Target, a phosphopantetheine-binding protein from Phreatobacter: MTDTASAFGDDQLTRDLVEVIAKEGMVDLNGVGPDTTLESLNIASVDYMMILAAIEEKFQVYVPMDESLAQVKDVGGLIAVLKEHIQKAQQA

Starting antibody Fv: VH: EVQLVQSGAEVKKPGSSVKVSCKASGYTFTKYSMHWVRQAPGQGLEWIGEIDPEDGETNYNQKFKDRATLTVDKSTSTAYMELSSLRSEDTAVYYCARVLGFGIFKVPFDIWGQGTLVTVSS VL: DIQMTQSPSSVSASVGDRVTITCKASQGIDNHLAWYQQKPGKSPKLLIYAANRLQSGVPSRFSDSGSGTDFTLTISSLQPEDFATYFCQQYESTPWTFGGGTKVEIK

Here is the predicted structure of the unmutated complex.
Amino acid sequence: MTDTASAFGDDQLTRDLVEVIAKEGMVDLNGVGPDTTLESLNIASVDYMMILAAIEEKFQVYVPMDESLAQVKDVGGLIAVLKEHIQKAQQA
Amino acid sequence: EVQLVQSGAEVKKPGSSVKVSCKASGYTFTKYSMHWVRQAPGQGLEWIGEIDPEDGETNYNQKFKDRATLTVDKSTSTAYMELSSLRSEDTAVYYCARVLGFGIFKVPFDIWGQGTLVTVSS
Amino acid sequence: DIQMTQSPSSVSASVGDRVTITCKASQGIDNHLAWYQQKPGKSPKLLIYAANRLQSGVPSRFSDSGSGTDFTLTISSLQPEDFATYFCQQYESTPWTFGGGTKVEIK
């Protein structure tokens, strides 16, 4: 089990999401906690769209730019919103 | 049933002021910023400014800074735009429009009011 | 201020035609570009934001390509309801600015 996955939660979905964010954002999430702001990661807006696209492809979901996503400011919030969309879509 | 409903058309004389209202319904008023945009006949769209309904903080296009005042009333979910020292070139349709998000994930102008025609003539 | 140069100013086209509209920013705007459709007497309607994401309820015949400074709106097969004026808009920095518009009219 990786240190980064433990910081955000222990379930497989959380580990998968952290992996996609780190890979597509080209960022090392070691030492990053759930309260770390997205702005502080210095990920360009285009790369956030690539992160969303990679998640949509991996989990076969559409992630709308809705109120919950638009209000996200930190890494923990992003993971929580993405999990909610994926879990809702997989239960349909 | 998300709606922005603006006040009715106005006819004004040069040198006067106009105050246009924009009543929001069907969504959480404080989660969206409110913007004002105008469109003069035969011209394009021009951004006037924005207001954060949570704290009333404003940001104006420098062109309008000395004449435009944006306010909100959270209790009625209503935004207002006042434009003073009116001239004939201020004749335009004035729109309110909301913007989702304040950070990295934004959706600009996803809902517009119906527009308010302001005519400035002698 | 970021200037948005939109071309052409008008297009005469038939139902079923492919229509392209270009929009150029005077400096980099990342992916902070939106497209609006406006019909006479109506308010603008958001079609596309973040350069290539389709707003809910907008038909898939609308698409955008580009990033940075150069963007292209494509209507793949023009329908009768698509005759309107189209505007691009940057939301990278205030004041937010619009292109001059492109009127798409029936041939």

The site combined helical residues, including Tyr48, Met49, Leu52 and Glu56, with a loop around Met65 and the helix after it. Binder residues are prefixed H: (heavy) or L: (light) and numbered sequentially along each chain; unprefixed residues are the target's. Nothing was measured in a lab: all structures and outcomes were computed predictions. Each candidate was made from, and compared with, the best design so far, called the template.

## Candidate 1

Under H:Val107→Pro and L:His32→Glu, predicted binding was worse. H:Val107 in CDR-H3 had rested against Met65, and L:His32 in CDR-L1 had hydrogen-bonded to Ser45. The candidate could not be placed reliably on the target, and either edit might have been responsible.

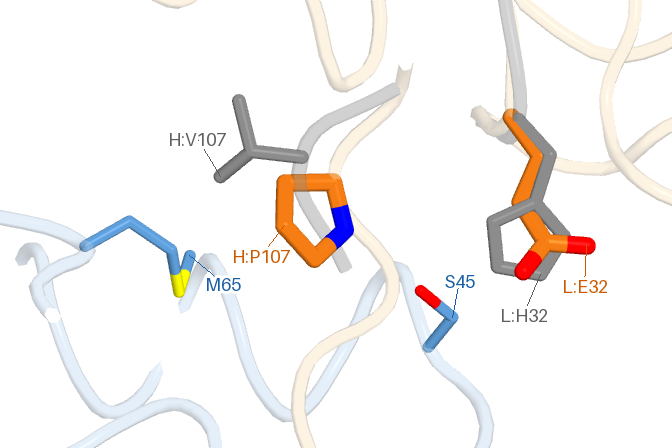
H:Val107→Pro and L:His32→Glu are overlaid on the template's pose near Met65 and Ser45, with old side chains gray, new ones orange and target residues blue. Only one of the repeated predictions is pictured each time, with dashes for its possible hydrogen bonds; a bond that most other predictions lack is treated as absent in the text.

## Candidate 2

H:Leu100→Phe and L:Asn31→Tyr shifted modelled binding unfavorably. The CDR-H3 leucine had touched Asp66, Glu67 and Ala70, while the CDR-L1 asparagine had hydrogen-bonded to Ser45 and contacted Val46. No dependable pose emerged, so crowding by either ring was only a possibility.

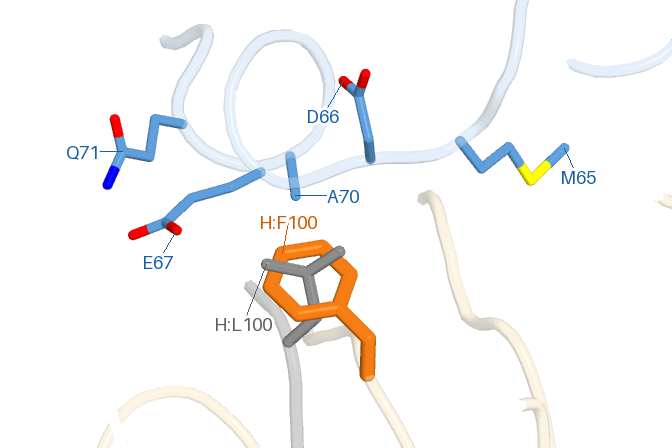
H:Leu100→Phe is shown with Asp66, Glu67 and Ala70.

## Candidate 3

For H:Phe105→Leu, predicted affinity was lower than the template's. This CDR-H3 ring had nestled among Tyr48, Met49, Leu52, Met65 and Leu69. Leucine's placement was uncertain, but it was probably too small for that hydrophobic pocket.

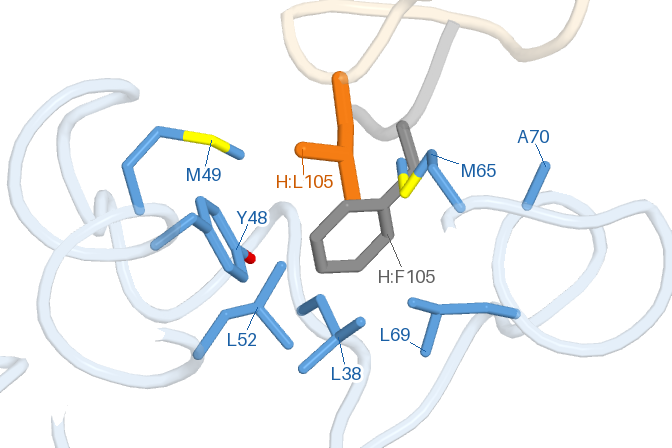
H:Phe105→Leu is shown among Tyr48, Met49, Leu52, Met65 and Leu69.

## Candidate 4

With L:Tyr49→Asp, computed binding was worse. This framework tyrosine had leaned on Met65. The new contacts were unresolved, though putting a charge against a nonpolar methionine was a likely cost.

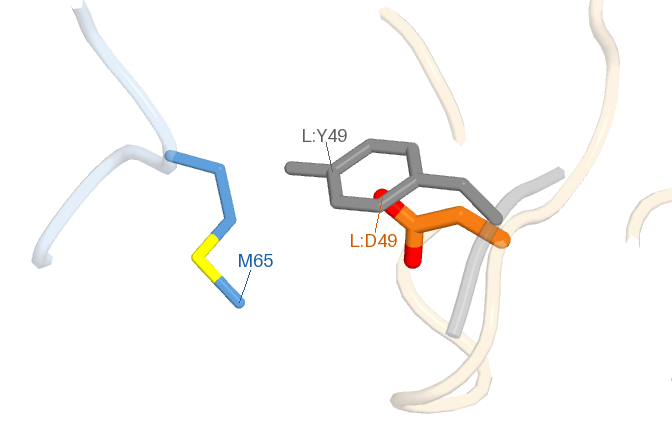
L:Tyr49→Asp appears beside Met65.

## Candidate 5

Placing L:Arg53→Pro and L:Leu54→Thr in the template weakened predicted binding sharply. In CDR-L2, the arginine had formed a salt bridge with Glu56 and a hydrogen bond to the Val63 backbone, whereas the leucine had only grazed Tyr62. Proline could replace neither bond, making it the likelier cause, but the edits came together and gave no trustworthy pose.

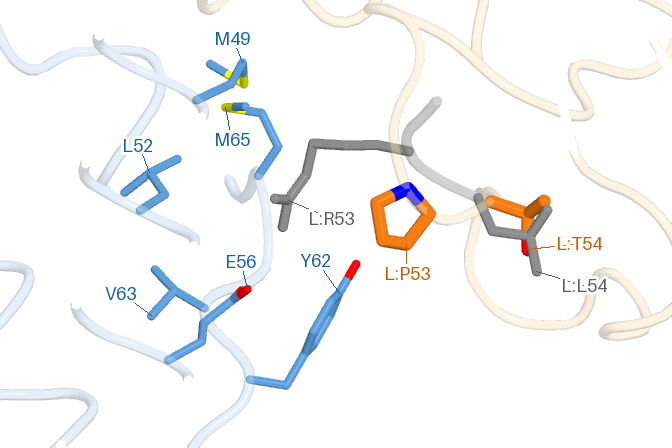
L:Arg53→Pro and L:Leu54→Thr are overlaid on the template's pose near Glu56, Tyr62 and Val63.

## Candidate 6

The H:Leu100→Arg candidate had far lower expected affinity. Nearby Asp66 and Glu67 might have seemed to invite a positive charge, yet no convincing complex formed in the prediction. Leucine's compact nonpolar fit against them and Ala70 perhaps mattered more than matching charges.

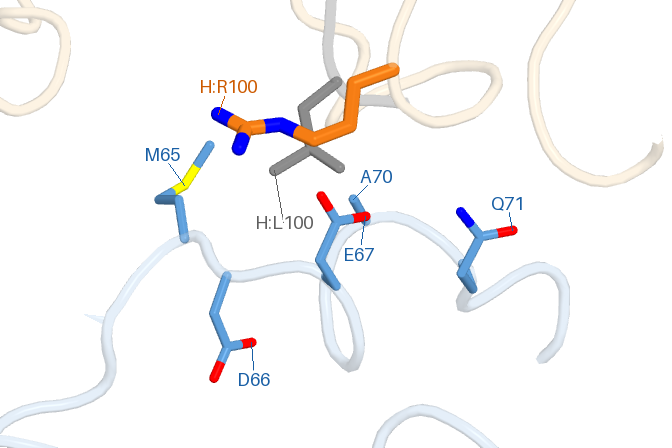
H:Leu100→Arg is shown with Asp66, Glu67 and Ala70.

## Candidate 7

Under L:Asn31→Ile, predicted binding was better, and this became the template. Isoleucine gave up the hydrogen bond to Ser45, stayed against Ser45 and Val46, and also reached Met49. The added hydrophobic contact apparently outweighed a polar bond that had to compete with water.

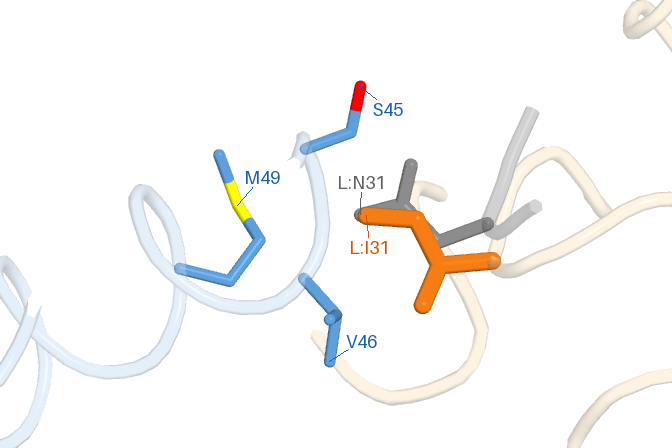
L:Asn31→Ile appears with Ser45, Val46 and Met49.

## Candidate 8

L:Arg53→Asn, placed in the new template, set modelled binding far back. The binding geometry was uncertain, but a short, neutral asparagine could not keep the Glu56 salt bridge and probably fell short of the Val63 backbone. Here, replacing the arginine alone was enough for a large loss.

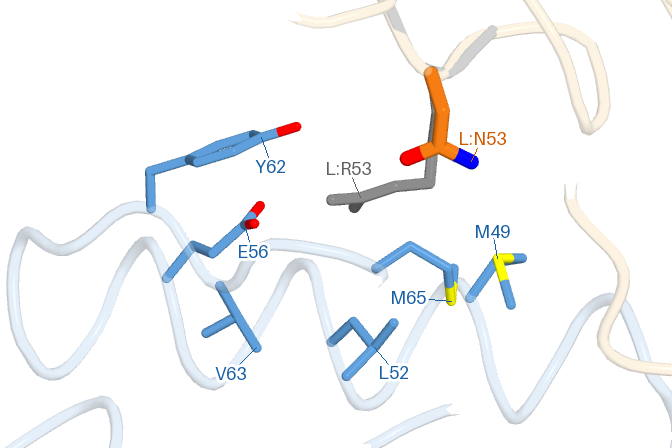
L:Arg53→Asn is overlaid on the template's pose near Glu56 and Val63.

## Candidate 9

With L:Tyr49→Val and L:Leu54→Phe, computed affinity was higher, and both edits were carried forward. Valine kept the Met65 contact and, unlike the earlier aspartate, was nonpolar. Phenylalanine, like leucine, merely brushed Tyr62.

Elsewhere, H:Phe102 gained a backbone-to-backbone hydrogen bond with Ala70, L:Asp30 bonded to the Ser45 backbone, and H:Phe105 reached Leu38, while H:Lys31 lost contact with Gln71. The interface seemed to have resettled, though this pair alone could not show which edit helped.

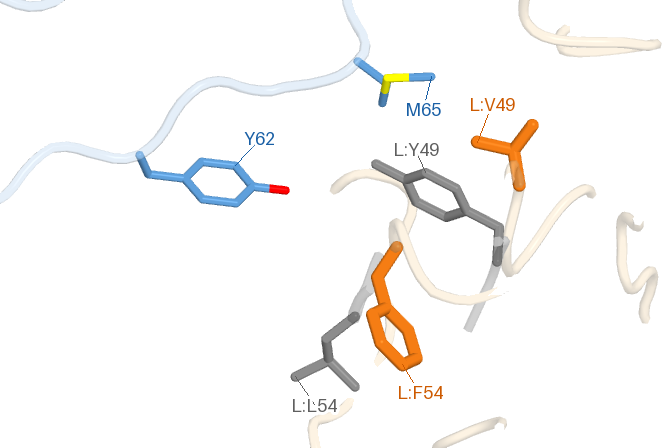
L:Tyr49→Val and L:Leu54→Phe are shown with Met65 and Tyr62.

## Candidate 10

Under H:Gly103→Ser, predicted binding was worse. The CDR-H3 glycine had no consistent target contact, and serine only skimmed Val72, so contacts did not explain the loss. The loop may have needed glycine's backbone freedom.

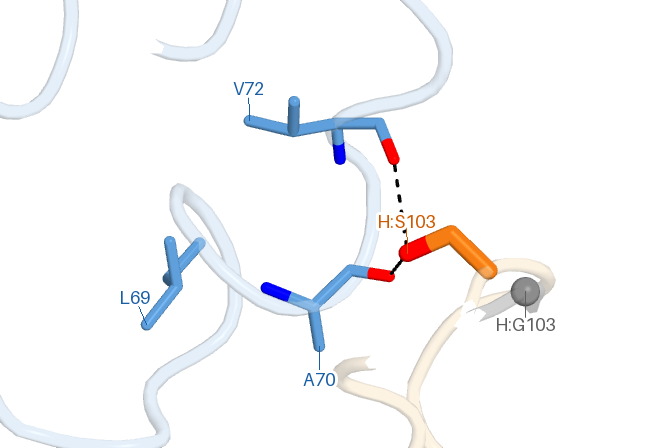
H:Gly103→Ser appears near Leu69, Ala70 and Val72.

## Candidate 11

H:Tyr32→Gly shifted modelled binding favorably and joined the template. The CDR-H1 tyrosine had lain against Glu67 and hydrogen-bonded to it; glycine made no lasting contact. However, neighboring H:Lys31 regained its contact with Gln71 and added a backbone hydrogen bond to it, while H:Phe102 lost its Ala70 bond and a Lys73 contact. Removing the ring may have let CDR-H1 settle closer, although the exchange did not clearly explain the gain.

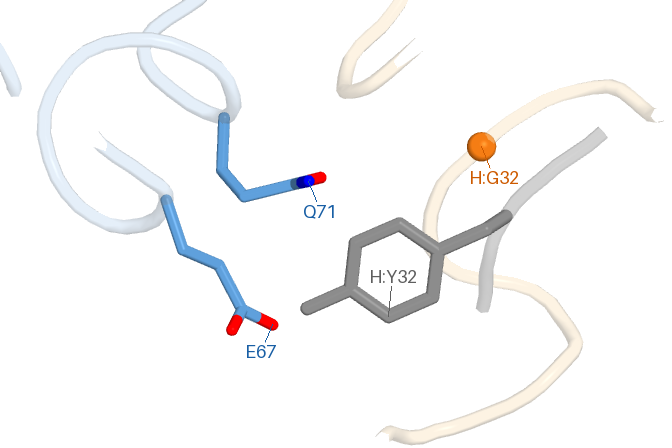
H:Tyr32→Gly is shown with Glu67 and Gln71.

## Candidate 12

For the reversion L:Phe54→Leu, expected affinity was similar, and the template kept phenylalanine. A glancing contact with Tyr62 became a backbone hydrogen bond. This tolerance suggested that L:Val49 had supplied the gain in candidate 9.

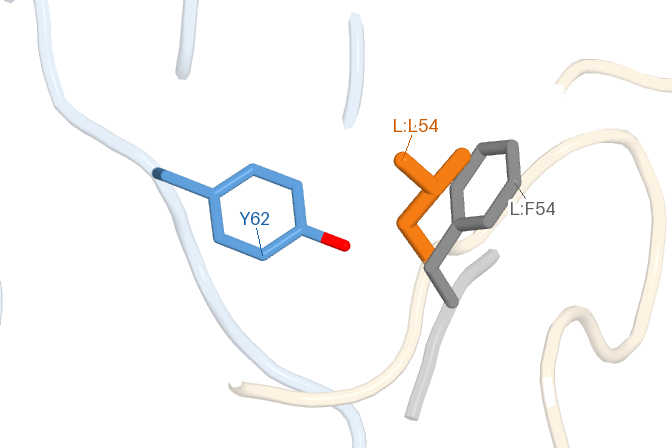
L:Phe54→Leu appears beside Tyr62.

## Candidate 13

With H:Phe105→Leu, now in the updated template, predicted binding was far worse. The ring had contacted Leu38, Tyr48, Met49, Leu52, Met65, Leu69 and Leu78. Leucine retained only Tyr48 and Met65, consistent with an underfilled pocket, and a renewed contact between H:Phe102 and Lys73 did not compensate.

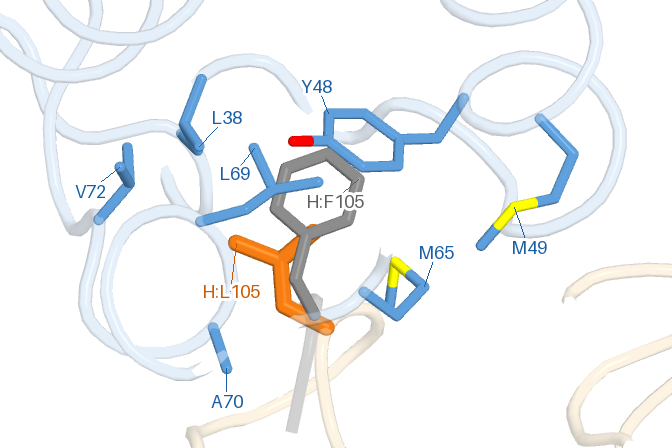
H:Phe105→Leu is shown among Leu38, Tyr48, Met49, Met65 and Leu69.

## Candidate 14

Together, H:Gly101→Pro and L:Arg53→Lys greatly weakened computed binding. The CDR-H3 glycine had lightly touched Ala70 and Gln71. The arginine, besides bonding to Glu56 and Val63, had lain across Met49, Leu52 and Met65. Proline might have strained the loop, and lysine kept the charge without arginine's flat, hydrogen-bonding guanidinium group. With paired edits and no reliable pose, the cause stayed open.

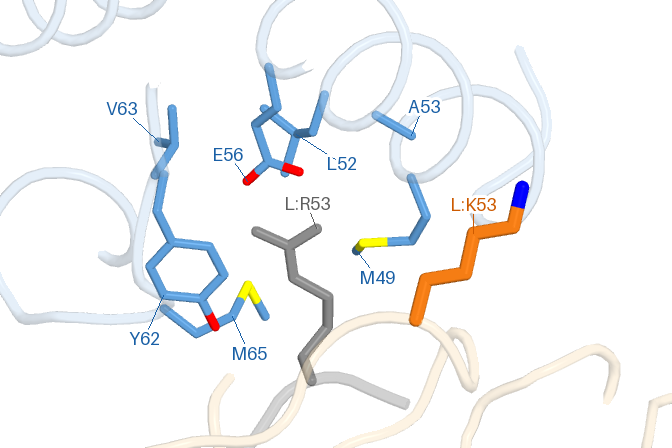
L:Arg53→Lys is overlaid on the template's pose near Met49, Leu52, Glu56, Val63 and Met65.

## Candidate 15

The H:Phe102→Gln candidate roughly matched the template in predicted affinity and was not adopted. Both residues scarcely reached Ala70, which probably explained why this CDR-H3 position accepted such different chemistry.

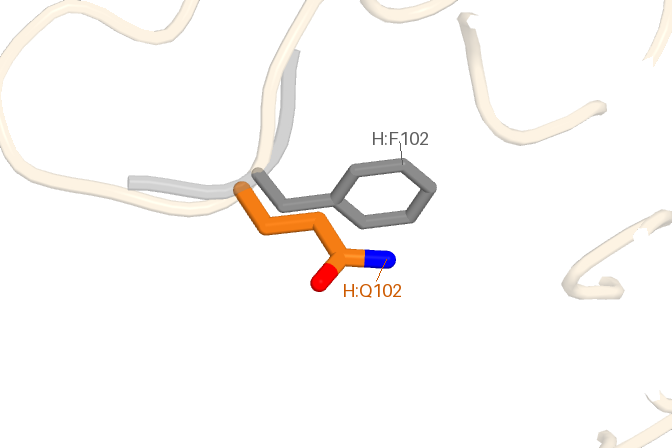
H:Phe102→Gln is shown with no target residue near enough to draw.

## Candidate 16

Under H:Gly101→Ile, modelled binding was far worse. Glycine's faint contacts with Ala70 and Gln71 hardly accounted for that, and the candidate had no credible pose. The position may have lacked room for a bulky side chain, or required a backbone shape easiest for glycine; either would also fit the earlier proline.

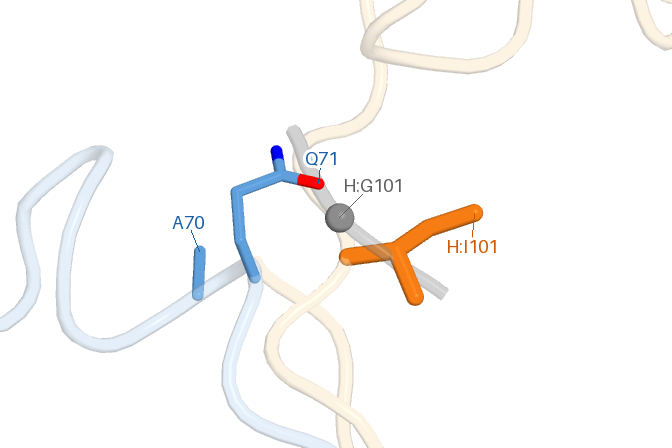
H:Gly101→Ile is overlaid on the template's pose near Ala70 and Gln71.

## Candidate 17

H:Ile104→Val left predicted binding about where it was, and isoleucine stayed. Both side chains rested on Tyr48, so the extra carbon at this CDR-H3 position seemed dispensable.

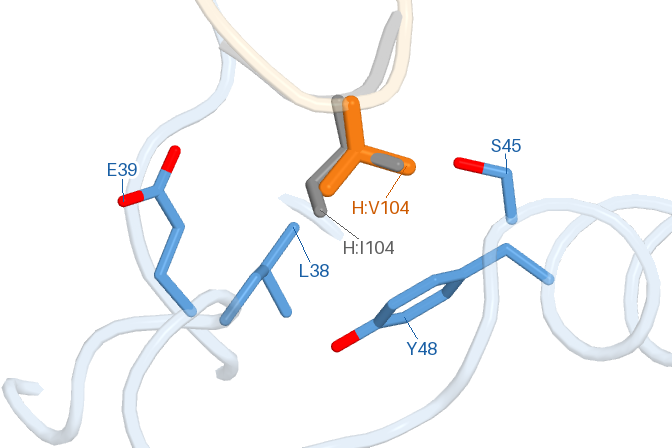
H:Ile104→Val appears with Leu38, Glu39, Ser45 and Tyr48.

## The resulting design

The best design overall was candidate 11: VH: EVQLVQSGAEVKKPGSSVKVSCKASGYTFTKGSMHWVRQAPGQGLEWIGEIDPEDGETNYNQKFKDRATLTVDKSTSTAYMELSSLRSEDTAVYYCARVLGFGIFKVPFDIWGQGTLVTVSS VL: DIQMTQSPSSVSASVGDRVTITCKASQGIDIHLAWYQQKPGKSPKLLIVAANRFQSGVPSRFSDSGSGTDFTLTISSLQPEDFATYFCQQYESTPWTFGGGTKVEIK

It carried L:Asn31→Ile, L:Tyr49→Val, L:Leu54→Phe and H:Tyr32→Gly. Its predicted binding was far better than the start's, with moderate confidence in the modelled interface.

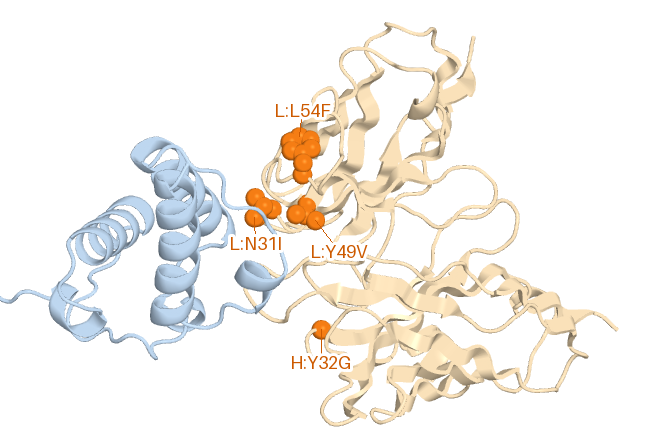
The whole final complex is shown with the target pale blue, the binder pale orange and side chains that differ from the start as orange spheres.

The predictions favored two anchors: a large aromatic, H:Phe105, in the hydrophobic pocket, and L:Arg53, linking Glu56 with the Val63 backbone. Around them, they favored aliphatic side chains, with L:Ile31 against Val46 and Met49, H:Leu100 against Glu67 and Ala70, and probably L:Val49 against Met65. Glycine was preferred at H:32, H:101 and H:103 despite making little contact. H:Val107 and L:His32 were retained but never tested separately, while H:102, H:104 and L:54 each tolerated the single edit tried there.

The predictions argued against shrinking H:Phe105, replacing L:Arg53, putting arginine at H:100 or aspartate at L:49, and adding side chains to the CDR-H3 glycines.